# Fitting a nanobody to an AbrB/MazE/SpoVT family protein

This site asks a binder to satisfy several kinds of chemistry in a small area. Nonpolar side chains from the target's loops and strands need cover from water, a stretch of backbone offers hydrogen bonds, and an arginine and the acidic residues of a short helix lie close by. The target is an AbrB/MazE/SpoVT family DNA-binding domain-containing protein from Priestia megaterium, and the binder is a nanobody (VHH). Every structure and binding outcome here is a computer prediction, with nothing measured.

Target sequence: MKTTGIMRIVDTRGRIVIPTELRNILSIRNKDILKINTNGQQVIFKKHNFINAALEMGYRYHAIDSKGRVIIPEDIRAQLDIKSKNSVLIYVDGDFLILEKNTSKE

Starting nanobody: EVQLVESGGGQVETGGSLRLSCQASGSVDSIALIAWFRQRPGKEREFVATIFFAVDKTTYGSSVKGRFTISRDNAKSTVYLQMNSLKPEDTAVYYCYANSTRPVSWGQGTQVTVSS

Folding the sequences together gives this model.
């Protein structure tokens, strides 16, 4: 299932706030680790399952904080041309949280 | 911008122990986790253990769980891998890996050889 995109602004440290609605859908809580990669156009986050706990090469892993913020890794931001104060669209697609640069023509 | 140096590798008999060290330098405040991977002869690199700094949690690959322990010296930017009950199949090059807000970093590797 795919949710409607929600707009958020990337802060000066390269973090974004994941909306509470989306965190509830994915059962993401404070101090959970998100597994992060890119397909060259989107940033893809998934909750890391500590029970099946192998790290996979090619992924980045960062904790979500008490305000629902997670960093978008600097190299991924550079690859996708995502800068501080840019707007991004964030939505859920299945078990994934998807982030893409907001290039709205509106 | 994060540099990693491994040490502590060597040769040991089956059932023996070794302790690996990974010393980080450079932009160490940006590190979210340090992990150990290994590459056994003829195999791809595989996950061994990690410690997540923000949440102070450790996880282990299934083949080493209960035998290996990862820990951190908070006074120094050093992570350790205590390897007990070593088996010949633990023979590998062990790599330290840092996942940070910047591009990932790998150490150059340290050889562990477990003789039967």

Residues are numbered sequentially along each chain, without an antibody numbering scheme. Each mutant is compared with the parent sequence, meaning the best design so far, and its change is carried forward only if it ranks higher.

## CDR1 and CDR2 around the target's Leu55

The first mutant has isoleucine in place of Ala35, a CDR1 residue that only grazes the target's Leu55. It ranks far lower than the parent sequence, and no reliable complex emerges from the prediction. The small alanine may occupy a space that cannot take a branched side chain.

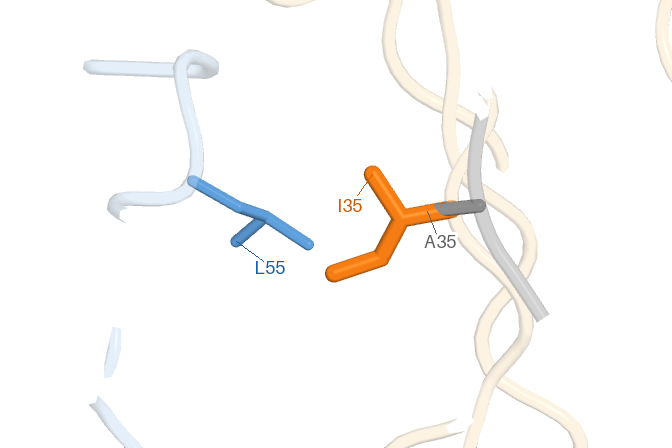
Isoleucine in place of Ala35, shown with the target's Leu55; in the close-ups the old side chain is gray, the new one orange and the target's residues blue. Here and below, any dashes link polar atoms that lie close in one sampled model; the text follows the consensus of the predictions, so the two can differ.

In CDR2, isoleucine goes in place of the binder's Thr50, which rests against the same target leucine. The change is predicted to be very harmful, leaving the binder without a well-defined position. Isoleucine keeps threonine's branching but is larger and has no hydroxyl, so either crowding or a lost polar interaction could be responsible.

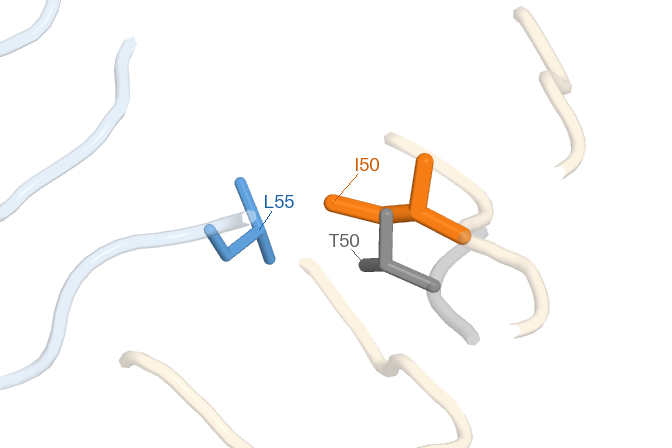
Isoleucine in place of the binder's Thr50, with the target's Leu55.

The binder's Leu33, in CDR1, lies against both Leu55 and Tyr61 of the target. With aspartate in place of Leu33, the nanobody is predicted to bind much worse, and its placement becomes uncertain. A carboxylate is costly to strip of water, and these largely nonpolar neighbours probably offer little in return.

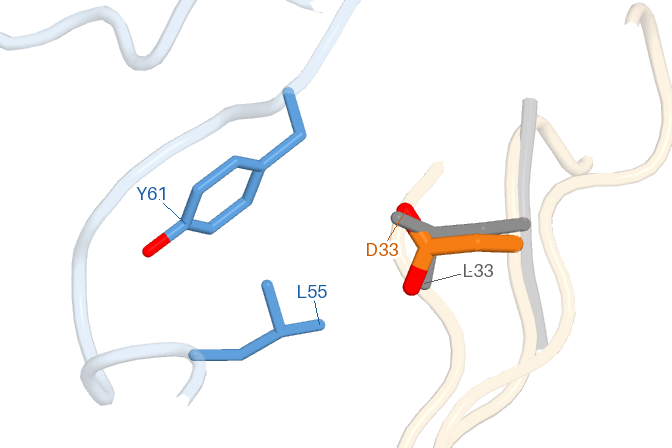
Aspartate in place of the binder's Leu33, with the target's Leu55 and Tyr61.

Glycine in place of Leu33 removes the side chain that meets those target residues altogether. This mutant also ranks far worse and yields no dependable complex. Since glycine brings no charge, the result suggests that losing the leucine's packing is costly in itself, although a looser backbone may contribute.

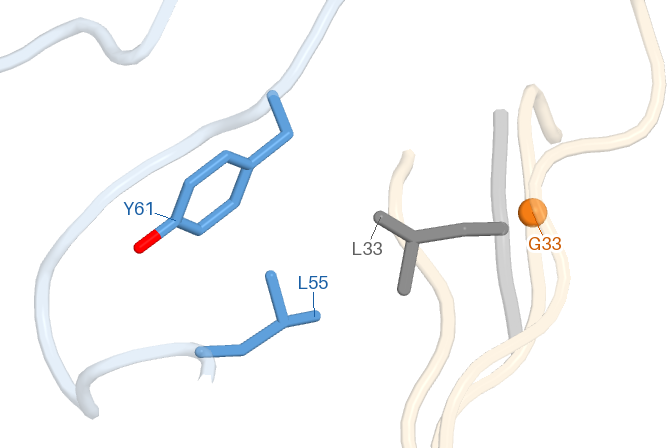
Glycine in place of the binder's Leu33, with the target's Leu55 and Tyr61.

Next comes leucine in place of Phe52, the CDR2 residue whose ring sits among the target's Ile33, Phe50, Leu55 and Tyr61. The modelled interface deteriorates sharply, to the point that no pose can be trusted. Leucine is hydrophobic too, but it probably lacks the reach and flat face needed to span this partly aromatic cluster.

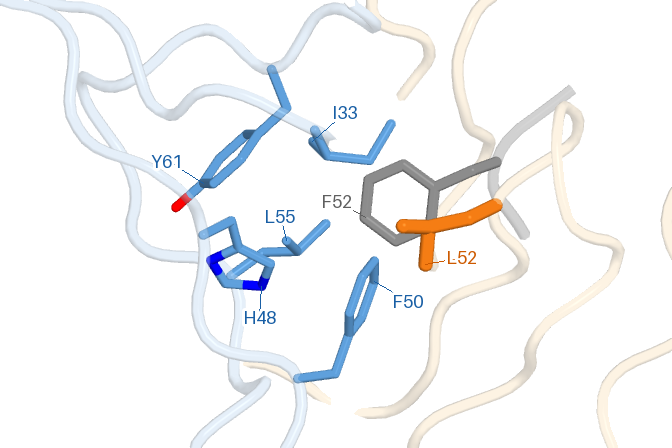
Leucine in place of Phe52, with the target's Ile33, His48, Phe50, Leu55 and Tyr61.

## CDR3 backbone contacts and the CDR2 ring

Asparagine goes in place of Thr101, a CDR3 residue that touches the target's Ile71 and shares a backbone-to-backbone hydrogen bond with its Glu74. The change is predicted to be harmless, ranking about level, and the parent sequence keeps threonine. Asparagine preserves both interactions, while the binder's Phe37 loses touch with the target's Leu55. A bond made by the main chain can survive a side-chain swap, which may explain the tolerance.

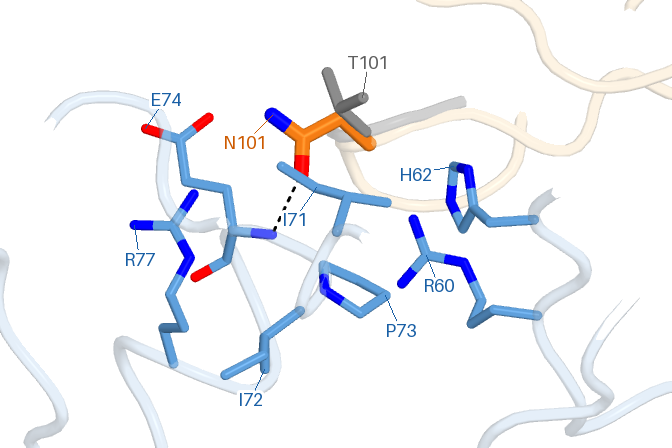
Asparagine in place of Thr101, with target residues including Ile71, Pro73 and Glu74.

The neighbouring Ser100 uses its backbone to hydrogen-bond with the target's Arg60 and His62. Phenylalanine in place of Ser100 ranks far lower, and the prediction settles on no convincing arrangement. Backbone bonds require a close approach, and a bulky ring here may prevent it.

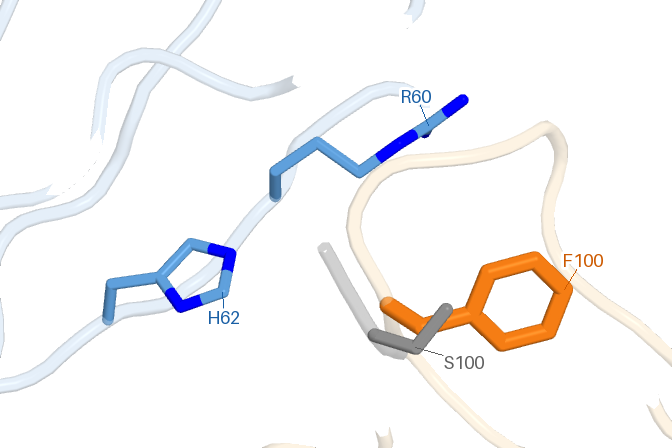
Phenylalanine in place of Ser100, with the target's Arg60 and His62.

Back in CDR2, asparagine in place of Phe52 puts a small amide where the ring meets the target's Ile33, Phe50, Leu55 and Tyr61. Predicted binding is much worse, with no credible pose. Taken with the leucine mutant, this suggests that the position needs a large aromatic surface, which neither smaller side chain supplies.

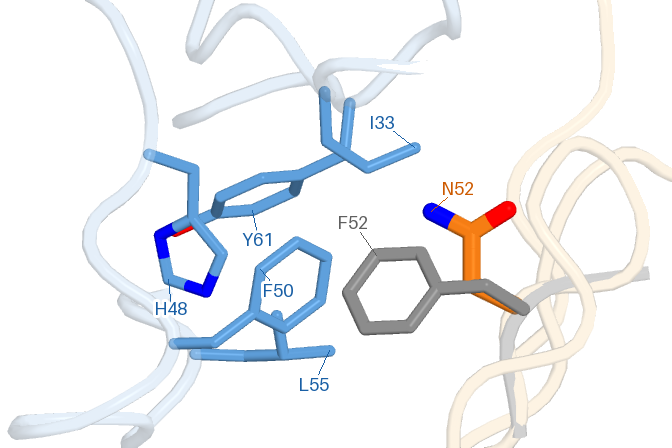
Asparagine in place of Phe52, laid onto the earlier design's pose, with the target's Ile33, His48, Phe50, Leu55 and Tyr61.

## CDR1 and the base of CDR3

Serine in place of Ala32 adds a hydroxyl to a CDR1 residue that makes only glancing contact with the target's Tyr61 and His62. The modelled interface improves, and this mutant becomes the parent sequence. Ser32 hydrogen-bonds to the backbone of Tyr61 and settles against His62, although the binder's Phe37 loses its contact with the target's Leu55. The likely benefit is a new polar link to the target's strand for very little added bulk.

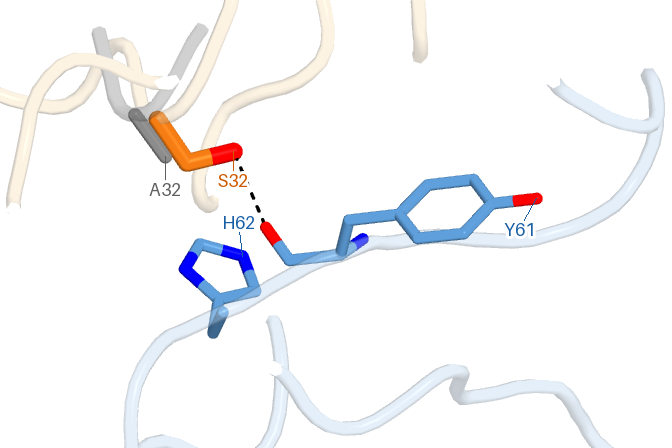
Serine in place of Ala32, with the target's Tyr61 and His62.

On that background, tyrosine goes in place of the binder's Leu33, which still packs against the target's Leu55 and Tyr61. The mutant ranks far worse and cannot be placed with confidence. The ring may be too large or too rigid for the space. Alongside aspartate and glycine, it points to a need for both nonpolar character and a particular size.

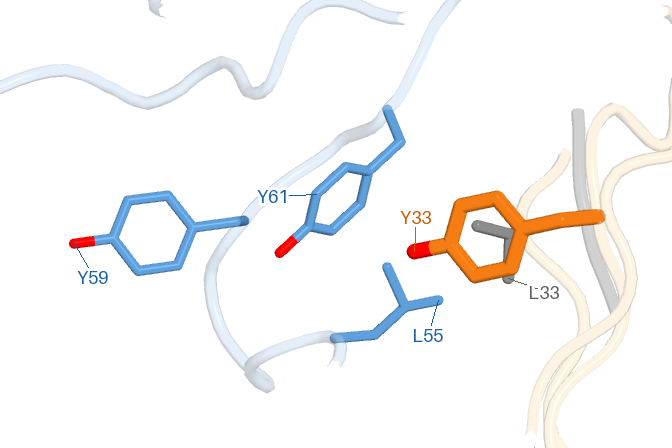
Tyrosine in place of the binder's Leu33, with the target's Leu55, Tyr59 and Tyr61.

At the base of CDR3, Tyr97 just brushes the target's Tyr59, and phenylalanine in place of Tyr97 removes only its hydroxyl. The change is predicted to be harmful. Phe97 has no consistent contact with the target, and the binder's Pro103 comes away from the target's Asp75. The hydroxyl may help position CDR3, but so faint an original contact does not explain the result well.

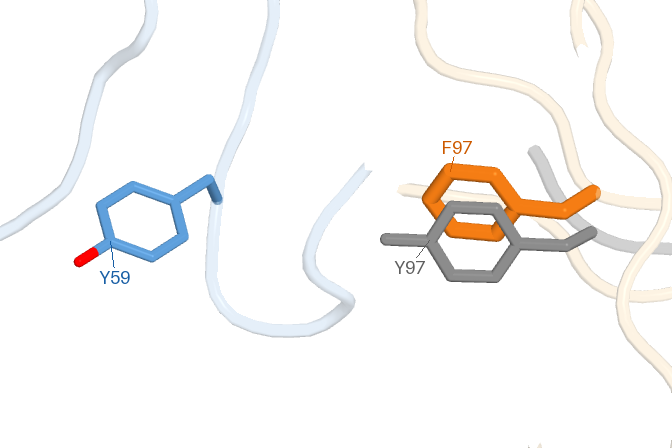
Phenylalanine in place of Tyr97, with the target's Tyr59.

Aspartate in place of Ala35 brings a charge to the position that lightly touches the target's Leu55. This mutant ranks much lower, again without a reliable complex. Both a nonpolar and a charged replacement fare badly here, so limited room is the simplest shared explanation, with charge burial a possible extra cost for aspartate.

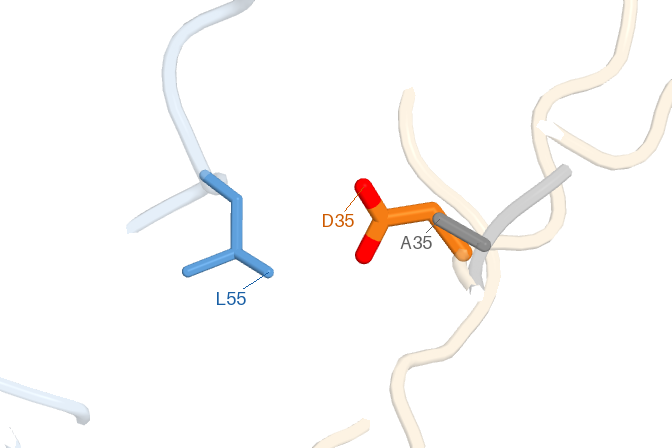
Aspartate in place of Ala35, with the target's Leu55.

## Around the target's Arg60, Phe50 and Glu74

Tyrosine goes in place of Val104, a CDR3 residue that leans on the target's Arg60. The mutant is predicted to bind much worse. Tyr104 nevertheless packs against the target's Gly58 and Arg60 and hydrogen-bonds to the backbone of its Gly58 and Tyr59. The binder's Asn99 also gains a bond to that Tyr59 backbone, and the binder's Thr59 gains contact with the target's Phe50. These additions do not account for the drop, though fitting the larger ring may strain the loop.

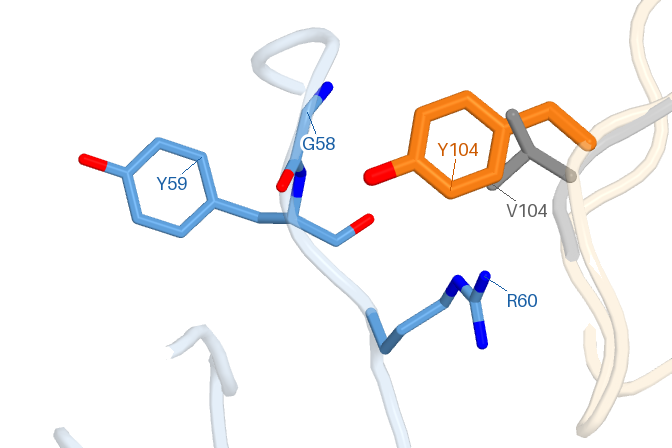
Tyrosine in place of Val104, with the target's Gly58, Tyr59 and Arg60.

The binder's Lys57, in CDR2, lies against the target's Phe50. With tryptophan in place of Lys57, the modelled interface deteriorates greatly. The indole reaches the target's Ile33 as well as Phe50, and the binder's Thr59 and Asn99 gain the same contacts as in the previous mutant. However, the binder's Phe52 loses the target's Leu55, and Pro103 loses the target's Asp75. Added bulk at the edge may be disturbing the central packing, and the lysine's charge is gone as well.

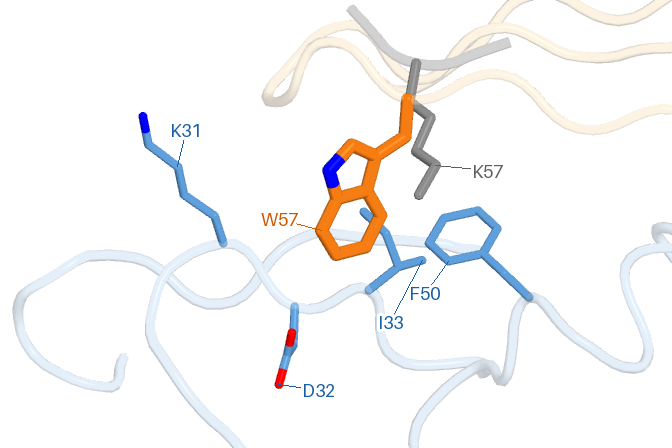
Tryptophan in place of the binder's Lys57, with the target's Lys31, Asp32, Ile33 and Phe50.

Glutamate goes in place of Asn99, the CDR3 residue that hydrogen-bonds to the backbone of the target's Tyr61. The change is predicted to be very harmful. Locally it looks attractive: Glu99 keeps that bond, packs and forms a salt bridge with the target's Arg60, and hydrogen-bonds to its His62. Further along the loop, though, Thr101 loses its backbone bond with the target's Glu74 and Pro103 leaves Asp75. The longer, charged side chain plausibly gains its partners by shifting CDR3 away from the target's helix.

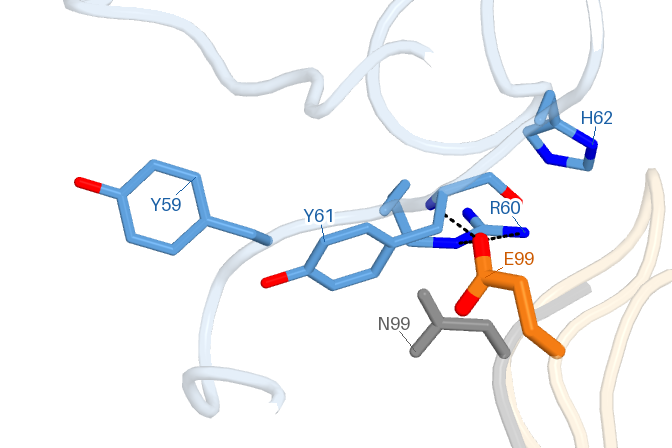
Glutamate in place of Asn99, with the target's Tyr59, Arg60, Tyr61 and His62.

Arg102 in CDR3 forms a salt bridge with the target's Glu74 and a hydrogen bond from its own backbone to the target's Arg60. Tyrosine in place of Arg102 ranks higher and joins Ser32 in the parent sequence. The backbone bond remains, and packing against Glu74 replaces the salt bridge. An exposed ion pair competes with water and may be worth less than a ring lying against the glutamate. Removing a positive charge near the target's Arg60 could also help.

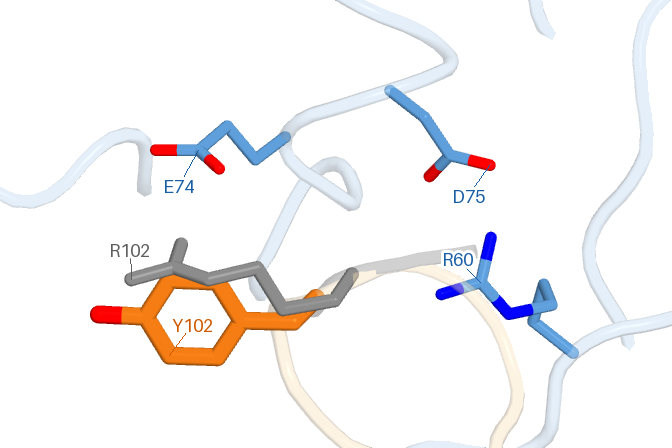
Tyrosine in place of Arg102, with the target's Arg60, Glu74 and Asp75.

## Packing contacts across the CDRs

Asparagine in place of the binder's Leu33 sets a neutral polar group of roughly similar shape where leucine meets the target's Leu55 and Tyr61. The mutant ranks far lower. Asn33 hardly reaches either residue, and a new hydrogen bond from the binder's Asn99 to the target's Arg60 does not compensate. This supports the inference that the position depends on well-fitted hydrophobic packing.

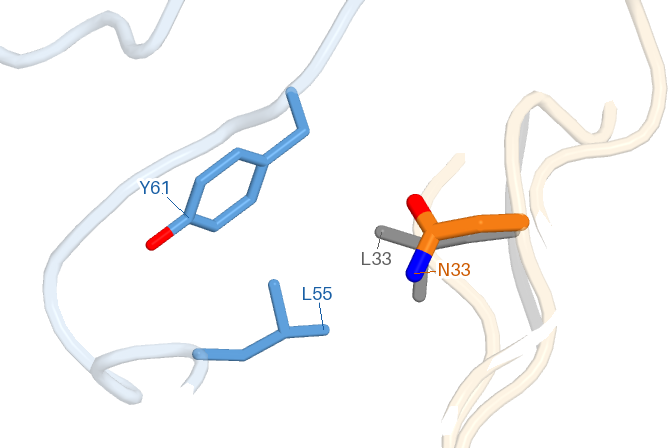
Asparagine in place of the binder's Leu33, with the target's Leu55 and Tyr61.

Methionine in place of the binder's Lys57 offers the target's Phe50 another long, flexible side chain, this time uncharged. The nanobody is predicted to bind worse. Methionine still packs against Phe50, so the contacts alone give no reason. Both it and tryptophan lack lysine's positive charge, which may be favorable near an aromatic ring or simply better suited to a solvent-exposed edge.

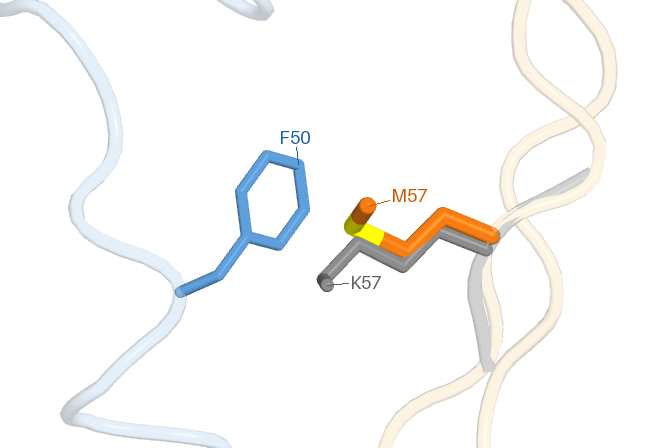
Methionine in place of the binder's Lys57, with the target's Phe50.

Glycine goes in place of Pro103, the CDR3 residue that rests on the target's Asp75. The change is predicted to be helpful and is kept. Gly103 itself only skims the target's Pro73 and Asp75, but the adjacent Tyr102 trades its backbone bond to Arg60 for a backbone-to-backbone bond with Asp75. Releasing proline's constraint probably lets the loop fit the start of the target's helix more closely.

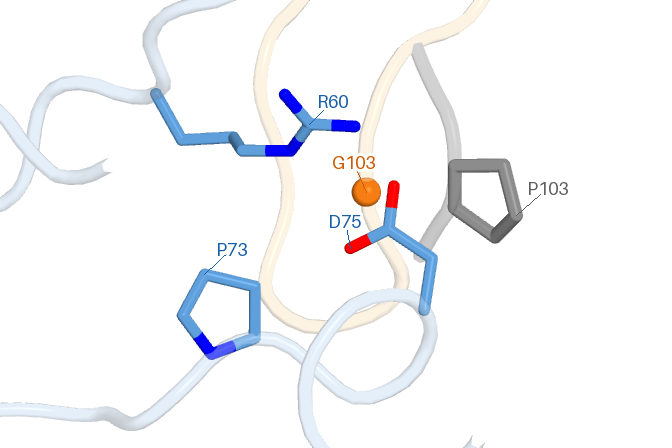
Glycine in place of Pro103, with the target's Arg60, Pro73 and Asp75.

## The interface as a whole

The best design carries serine in place of Ala32, tyrosine in place of Arg102 and glycine in place of Pro103. It ranks far higher than the starting nanobody, and its interface is predicted with confidence.

Final nanobody: EVQLVESGGGQVETGGSLRLSCQASGSVDSISLIAWFRQRPGKEREFVATIFFAVDKTTYGSSVKGRFTISRDNAKSTVYLQMNSLKPEDTAVYYCYANSTYGVSWGQGTQVTVSS

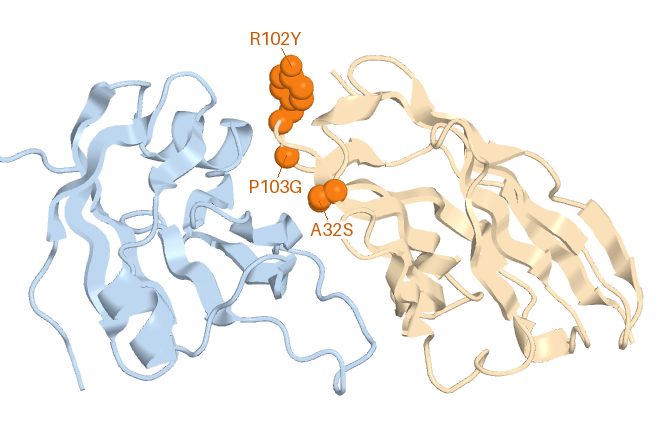
The whole final complex, with the target pale blue, the binder pale orange and the side chains that differ from the start as orange spheres.

The predictions favor a closely fitted hydrophobic centre over the target's Leu55 and Tyr61. On the binder, that means leucine at position 33 and phenylalanine at 52, whose ring also meets the target's Ile33, His48 and Phe50. Small residues suit the surroundings, with alanine at 35 and threonine at 50, and lysine at 57 is preferred to either uncharged alternative tried. The framework's Phe37, Arg45 and Trp106 cover the target's Met57, and Phe47 covers its Ala53 to Leu55, though none of these framework positions is varied here.

Along the target's strand and helix, the predictions favor compact side chains and hydrogen bonds involving the backbone. The binder's Ser32 and Asn99 bond to the main chain of Tyr61, Ser100 bonds to His62, and Val104 rests on Arg60. The backbones of binder residues 101 and 102 pair with the target's Glu74 and Asp75, with threonine or asparagine acceptable at 101, tyrosine favored at 102 and flexible glycine at 103. Tyrosine is also preferred to phenylalanine at 97.

The predictions argue against polar or resized side chains in the hydrophobic centre, extra bulk at binder positions 35, 50, 57, 100 and 104, and glutamate at 99. A new salt bridge or added packing is not enough to favor a change, particularly when it costs the central packing or CDR3's hold on the target's helix.